# Fitting a nanobody to a Hin enhancer-binding protein

How does a binder hold a patch where positive charges sit beside greasy side chains? Lysine and arginine offer charged tips for pairing, but also hydrocarbon stems that can be covered. This largely helical site on the Hin recombinational enhancer-binding protein from Moraxellaceae mixes them with methionine, tyrosine and leucine.

Target: MSITPANADPTAVTQTTAAPNPASAHHAFHADLPSLSEHVAIVVQQYLDTLGDEPASDLYALMLSQLEQPLLQVLLAHTRGNQSQVAAMLGINRGTLRKKLKMYGLLK

Starting nanobody (VHH): EVQLQASGGGLVQAGGSLRLSCAASRSISSFDVLGWYRQAPGKQRELVASILNTGVTYYPDSVKGRFAISRDNAENTVYLQMNSLKPEDTAVYYCNTMDKYDRDFWGQGTQVTVSS

Backbone model:
Amino acid sequence: MSITPANADPTAVTQTTAAPNPASAHHAFHADLPSLSEHVAIVVQQYLDTLGDEPASDLYALMLSQLEQPLLQVLLAHTRGNQSQVAAMLGINRGTLRKKLKMYGLLK
Amino acid sequence: EVQLQASGGGLVQAGGSLRLSCAASRSISSFDVLGWYRQAPGKQRELVASILNTGVTYYPDSVKGRFAISRDNAENTVYLQMNSLKPEDTAVYYCNTMDKYDRDFWGQGTQVTVSS
């Protein structure tokens, strides 16, 4: 039984959209931009593909750094280096923020 | 306060390896962030590796895959394994710690020179 209208062709039933709306951004009208969650899935899958037969290690820390580093850089630029404001925007205390900044080499 | 003593620098040909050591005068388990920095002449000091007390590590793209930071809490020592060295890795390398009170502690630098 070949039923083309229902799940007969994986390319015809694309799951690339996975029903997420494009995230609002500086250029929010780019309807083809993946959401943040879609980007994470793409990056994680790409990372796993590049490992080949190597075991994955420290994946959580790797992914977290990919999120935290650009987030902190953008907020530091936005606040012109005001760490108290960055901590408030993130909902974390200033000590926690400073440890993260130090880890990524963003603390002078 | 803590005293940090970096060692292991030297002259090495491009493609070679070096292992830097940083011995601390007291337990390194009490520091939240341990790191290696480098400074080449005329440039700002830059981070090349960091490690948290949890064991989580971070590397900038310029050294990722070539450098590895590790710690030995029993010996109060932090290491930097540097592989596939390039002339642009030539710098004075410093170890650094930050404690829970946001106080920075810096060791003396050790010179790494990579010849082509």

Residues are numbered sequentially along each chain, not by an antibody scheme. All structures and binding effects here are computed rather than observed. Each mutant is compared with the parent sequence, meaning the best design up to that point.

## 1. L34→M and M98→L

Q: Binder L34 in CDR1 has no steady target contact, while M98 in CDR3 rests against target K99 and K102. Suppose L34→M and M98→L are introduced. What happens to binding?

A: Probably little, and the parent stays. M34 makes no steady contact either, and L98 keeps only target K102. Leucine may be a passable hydrophobic substitute for methionine here.

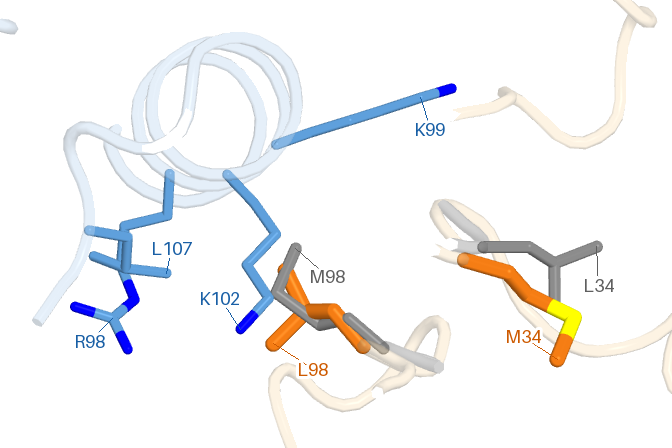
M98→L and L34→M with target R98, K99, K102 and L107; close-ups show old side chains gray, new ones orange and target residues blue. Here and below, any dashes link polar atoms that lie close in one sampled model; the text follows the consensus of the predictions, so the two can differ.

## 2. V56→P

Q: Binder V56 in CDR2 lies against target A61 and M103. Can I order V56→P without worrying about losing binding?

A: Yes, predicted binding holds steady, though the parent is retained. Proline only grazes target M103, suggesting that valine's contacts contribute little.

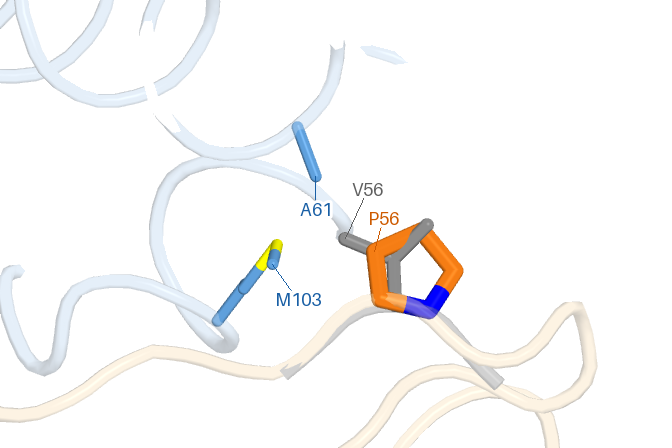
V56→P with target A61 and M103.

## 3. Y58→M

Q: Binder Y58 in CDR2 hydrogen-bonds to target Q69 and packs against Q69, M103 and Y104. Would Y58→M strengthen the grip?

A: No, the predicted grip is far weaker, and the edit is dropped. No reliable binding arrangement emerges. Methionine lacks both the flat ring and the hydroxyl, and either could matter.

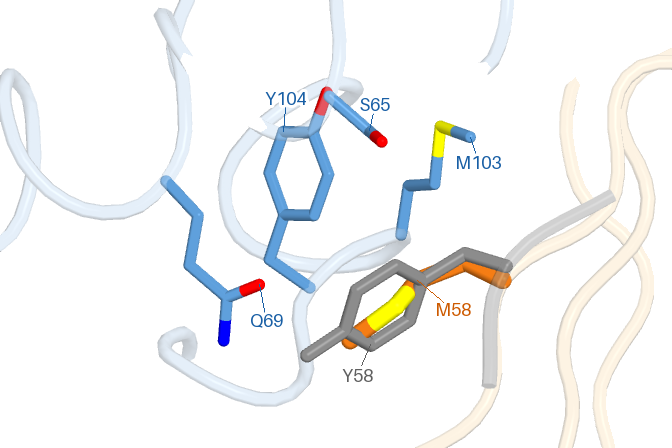
Y58→M with target S65, Q69, M103 and Y104.

## 4. M98→F

Q: Binder M98 still touches target K99 and K102. What happens if M98→F is introduced?

A: Binding likely improves, and this mutant becomes the parent. F98 keeps target K102 and trades K99 for L107, while binder V56 loses target A61. A rigid ring plausibly spans the lysine stem and the leucine better than a flexible chain does.

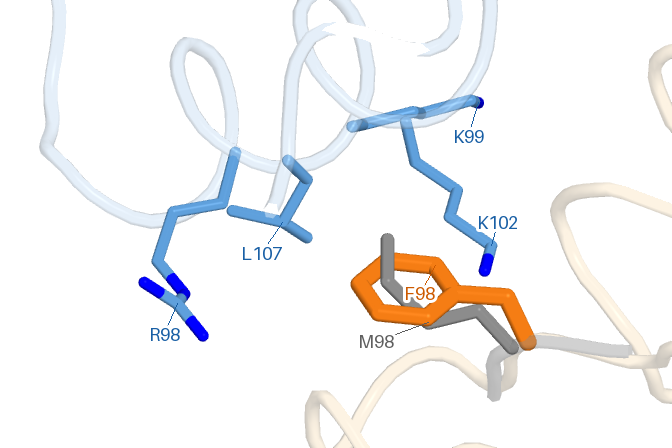
M98→F with target R98, K99, K102 and L107.

## 5. V56→T and F98→W

Q: Binder V56 now contacts target M103, and F98 contacts target K102 and L107. Can I order V56→T with F98→W and keep binding?

A: Yes, binding is expected to improve, and both edits carry forward. W98 covers target R98, K99, K102 and L107, while T56 just brushes target A61 and M103. The broader ring is a plausible explanation, but the pairing prevents crediting either edit alone.

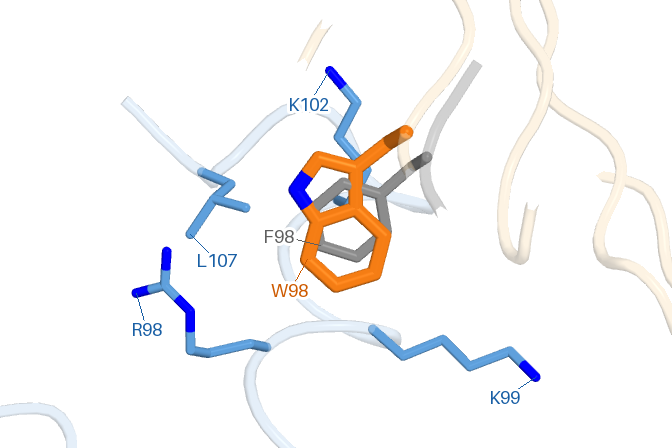
F98→W with target R98, K99, K102 and L107.

## 6. N53→S

Q: Binder N53 in CDR2 hydrogen-bonds to target K99. Would N53→S tighten the hold?

A: No, predicted binding stays roughly where it was, so N53 remains. Serine makes no lasting target contact. The lost bond seems dispensable, perhaps because water can satisfy the lysine instead.

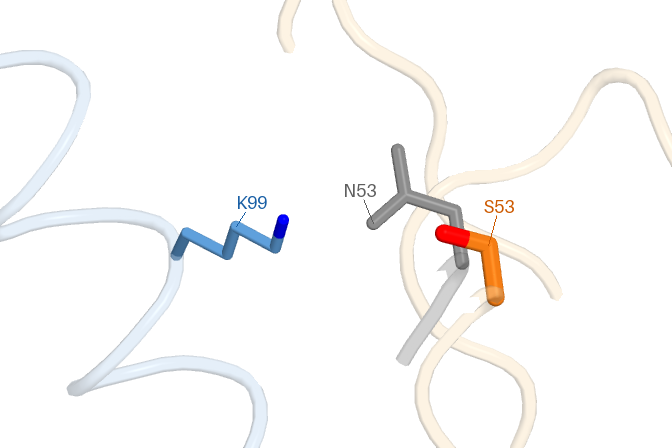
N53→S with target K99.

## 7. D102→S

Q: Binder D102 in CDR3 forms a salt bridge with target R98. Suppose it undergoes D102→S. How does binding respond?

A: It probably weakens sharply, and the parent stands. Serine scarcely reaches the target arginine. A neutral hydroxyl apparently cannot replace the negative charge on this positive patch.

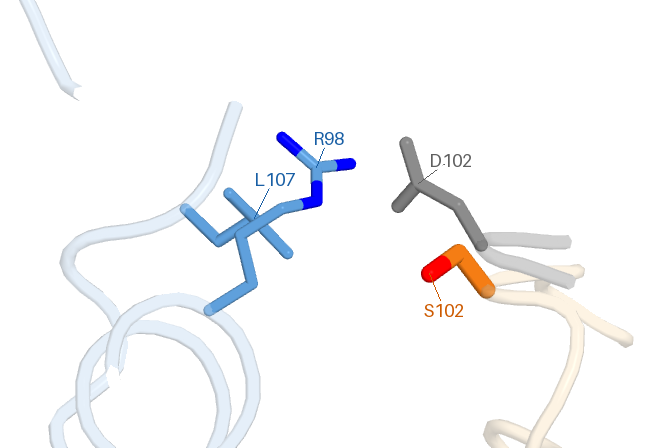
D102→S with target R98 and L107.

## 8. L52→F

Q: Binder L52 in CDR2 sits against target K99 and M103. Can I order L52→F without losing binding?

A: No, binding likely drops a long way, so leucine stays. Phenylalanine touches the same residues, but target K99 loses its hydrogen bond to binder N53 and gains a salt bridge with binder D32. These contacts do not explain so large a loss, though the ring may fit awkwardly.

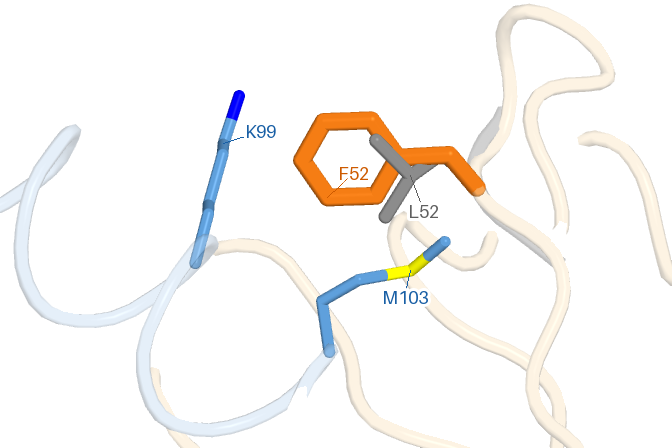
L52→F with target K99 and M103.

## 9. V33→I and W98→L

Q: Binder V33 in CDR1 touches target K102, and W98 covers target R98, K99, K102 and L107. Would V33→I with W98→L strengthen the grip?

A: No, the modelled grip weakens greatly, and neither edit is kept. I33 adds target K99, but L98 gives up target R98 and L107. Binder L52 and N53 lose target K99, which pairs with binder D32. Reduced coverage at position 98 may be responsible, although I33 could contribute.

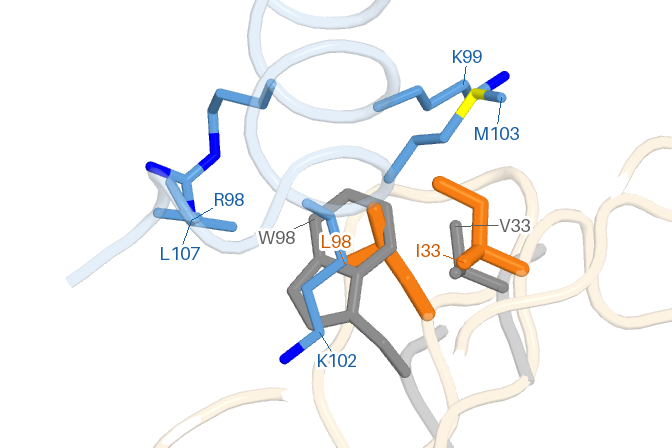
W98→L and V33→I with target R98, K99, K102, M103 and L107.

## 10. Y58→N and D102→S

Q: Binder Y58 contacts target S65, Q69, M103 and Y104, with a hydrogen bond to Q69, while binder D102 pairs with target R98. What follows from Y58→N and D102→S together?

A: Binding probably becomes much weaker, and the parent is unchanged. The mutant has no dependable placement on the target. D102→S is already costly alone, so asparagine's share cannot be separated.

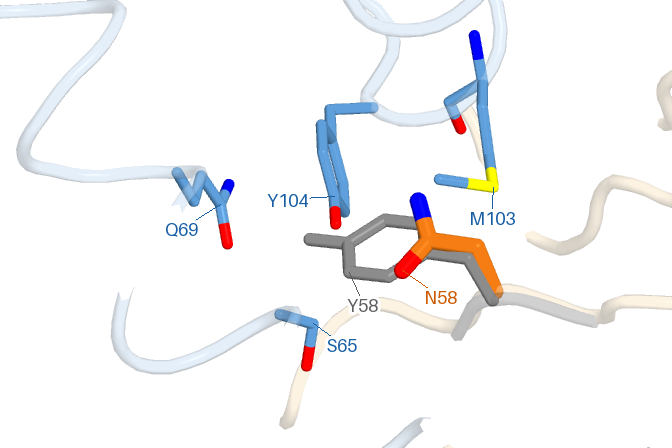
Y58→N, laid onto the earlier design's pose, with target S65, Q69, M103 and Y104.

## 11. V33→I and S50→G

Q: Binder V33 touches target K102, while S50 in CDR2 nestles against target M103 and hydrogen-bonds to its backbone. Is it safe to order V33→I with S50→G?

A: No, predicted binding falls steeply, and both are discarded. No convincing complex appears. Glycine removes the hydroxyl and isoleucine adds bulk, so either could be responsible.

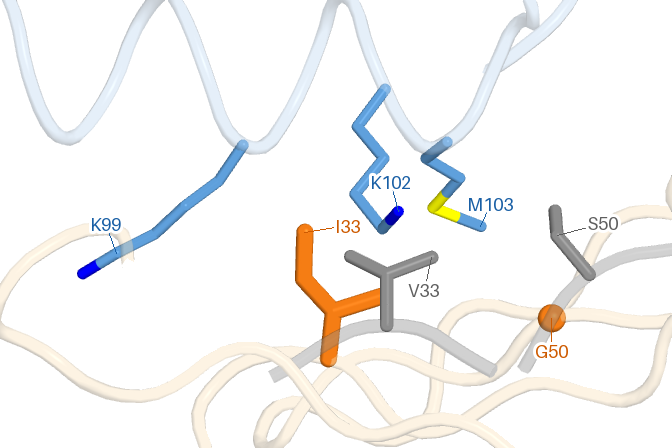
V33→I and S50→G with target K99, K102 and M103.

## 12. V33→F

Q: Binder V33 rests on target K102. Would V33→F improve the hold?

A: No, the predicted hold is far weaker, and valine stays. The mutant finds no clear docking position. Space beside this lysine may be limited, consistent with the losses in both mutants carrying I33.

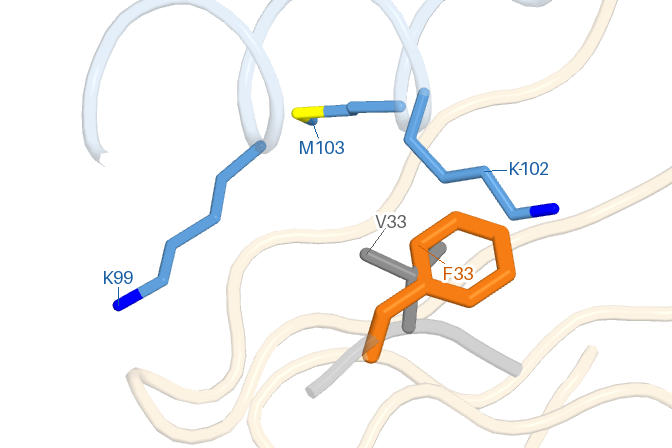
V33→F with target K99, K102 and M103.

## 13. W98→D

Q: Binder W98 lies across target R98, K99, K102 and L107. Suppose W98→D is introduced. What becomes of binding?

A: It probably weakens severely, so tryptophan remains. Aspartate forms a salt bridge with target R98 and touches K102, but loses K99 and L107. Hydrogen bonds from binder Y37 to target K102 and binder N53 to target K99 also disappear. Here, broad coverage seems worth more than a complementary charge.

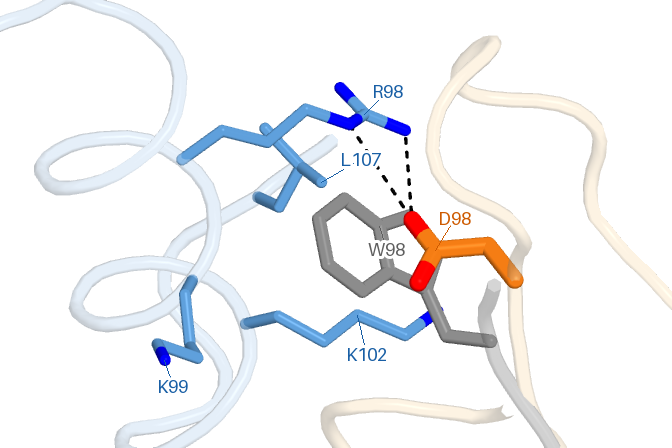
W98→D with target R98, K99, K102 and L107.

## 14. N96→R

Q: Binder N96 in CDR3 hydrogen-bonds to target K102. Can I order N96→R without sacrificing binding?

A: Yes, binding is predicted to improve, making this the new parent. Arginine hydrogen-bonds to the backbone of target L107, and binder D102 gains a salt bridge with target K102. Binder Y37 loses its bond to that lysine, while binder D32 and N53 release target K99. The longer reach and new charge pair may outweigh these losses.

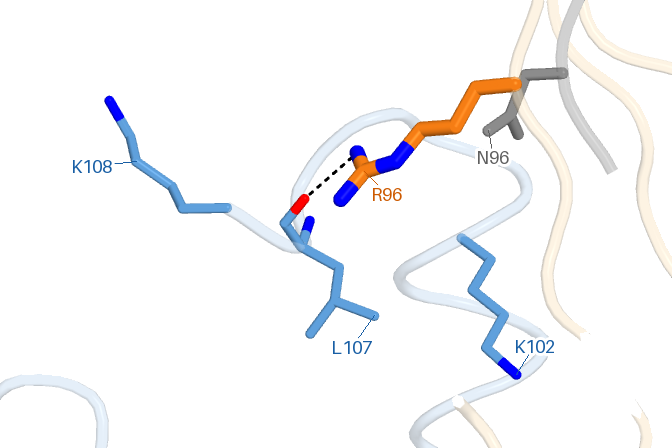
N96→R with target K102, L107 and K108.

## 15. L52→K

Q: Binder L52 still packs against target K99 and M103. Would L52→K strengthen the grip?

A: No, the computed grip is much weaker, and the parent stands. No trustworthy bound arrangement results. A positive charge probably suits neither the target's lysine nor its greasy methionine.

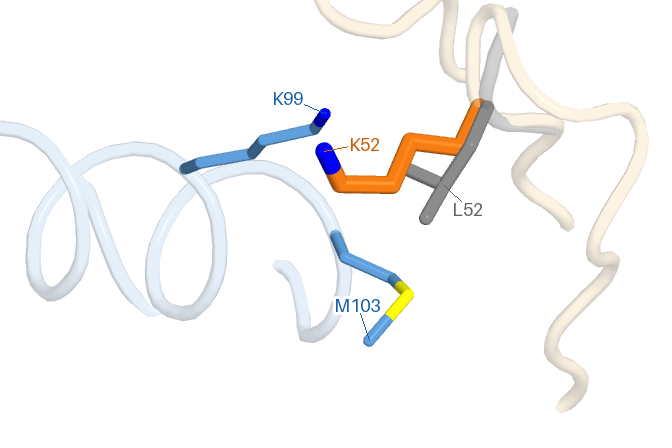
L52→K, laid onto the earlier design's pose, with target K99 and M103.

## 16. S50→M

Q: Binder S50 touches target M103 and hydrogen-bonds to its backbone. What happens to binding with S50→M?

A: It likely drops heavily, and serine stays. The mutant cannot be placed with confidence. Methionine, like the glycine tried earlier, lacks the hydroxyl, and it may also crowd the site.

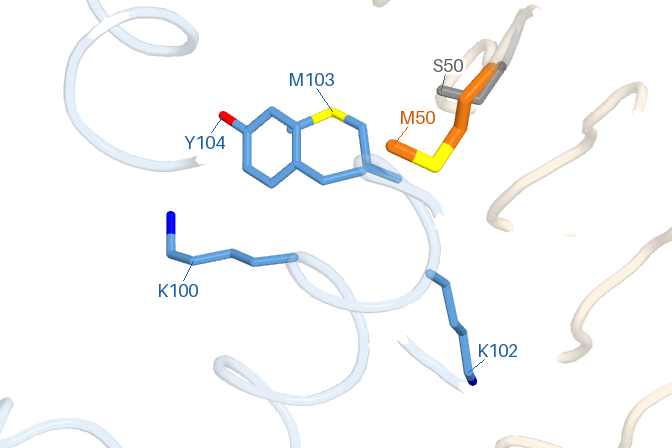
S50→M, laid onto the earlier design's pose, with target K100, K102, M103 and Y104.

## What this target wants

The best design carries V56→T, N96→R and M98→W. Its predicted binding is far better than the start's, with moderate confidence in the modelled interface.

Final sequence: EVQLQASGGGLVQAGGSLRLSCAASRSISSFDVLGWYRQAPGKQRELVASILNTGTTYYPDSVKGRFAISRDNAENTVYLQMNSLKPEDTAVYYCRTWDKYDRDFWGQGTQVTVSS

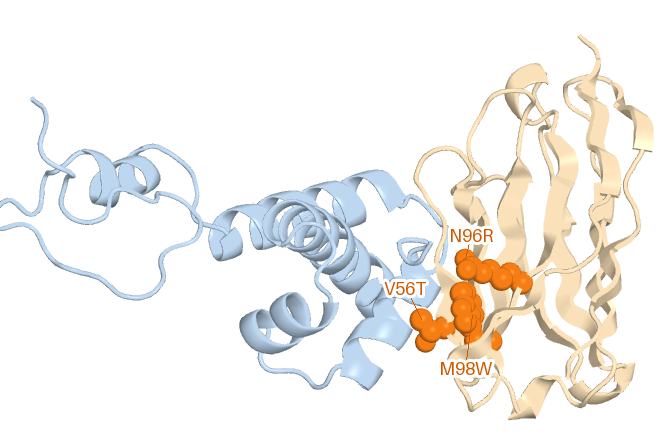
The whole final complex, with the target pale blue, the binder pale orange and side chains that differ from the start as orange spheres.

In CDR3, the predictions favor a broad aromatic at binder position 98 to cover target K102 and L107, arginine at 96 to reach the target L107 backbone, and aspartate at 102 to pair with target R98 and K102.

Around target M103, they favor serine at binder position 50 for the backbone bond, leucine at 52, and tyrosine at 58, which finally packs on target S65, M103 and Y104. Compact binder V33 suits target K102. Framework L47 contacts target Y104 and G105 but is untested, while binder positions 53 and 56 appear tolerant.

The predictions argue against extra bulk at binder positions 33, 50 and 52, positive charge at 52, and removing the ring at 58 or the acid at 102. Even on this positive surface, they disfavor trading the aromatic at 98 for an acid.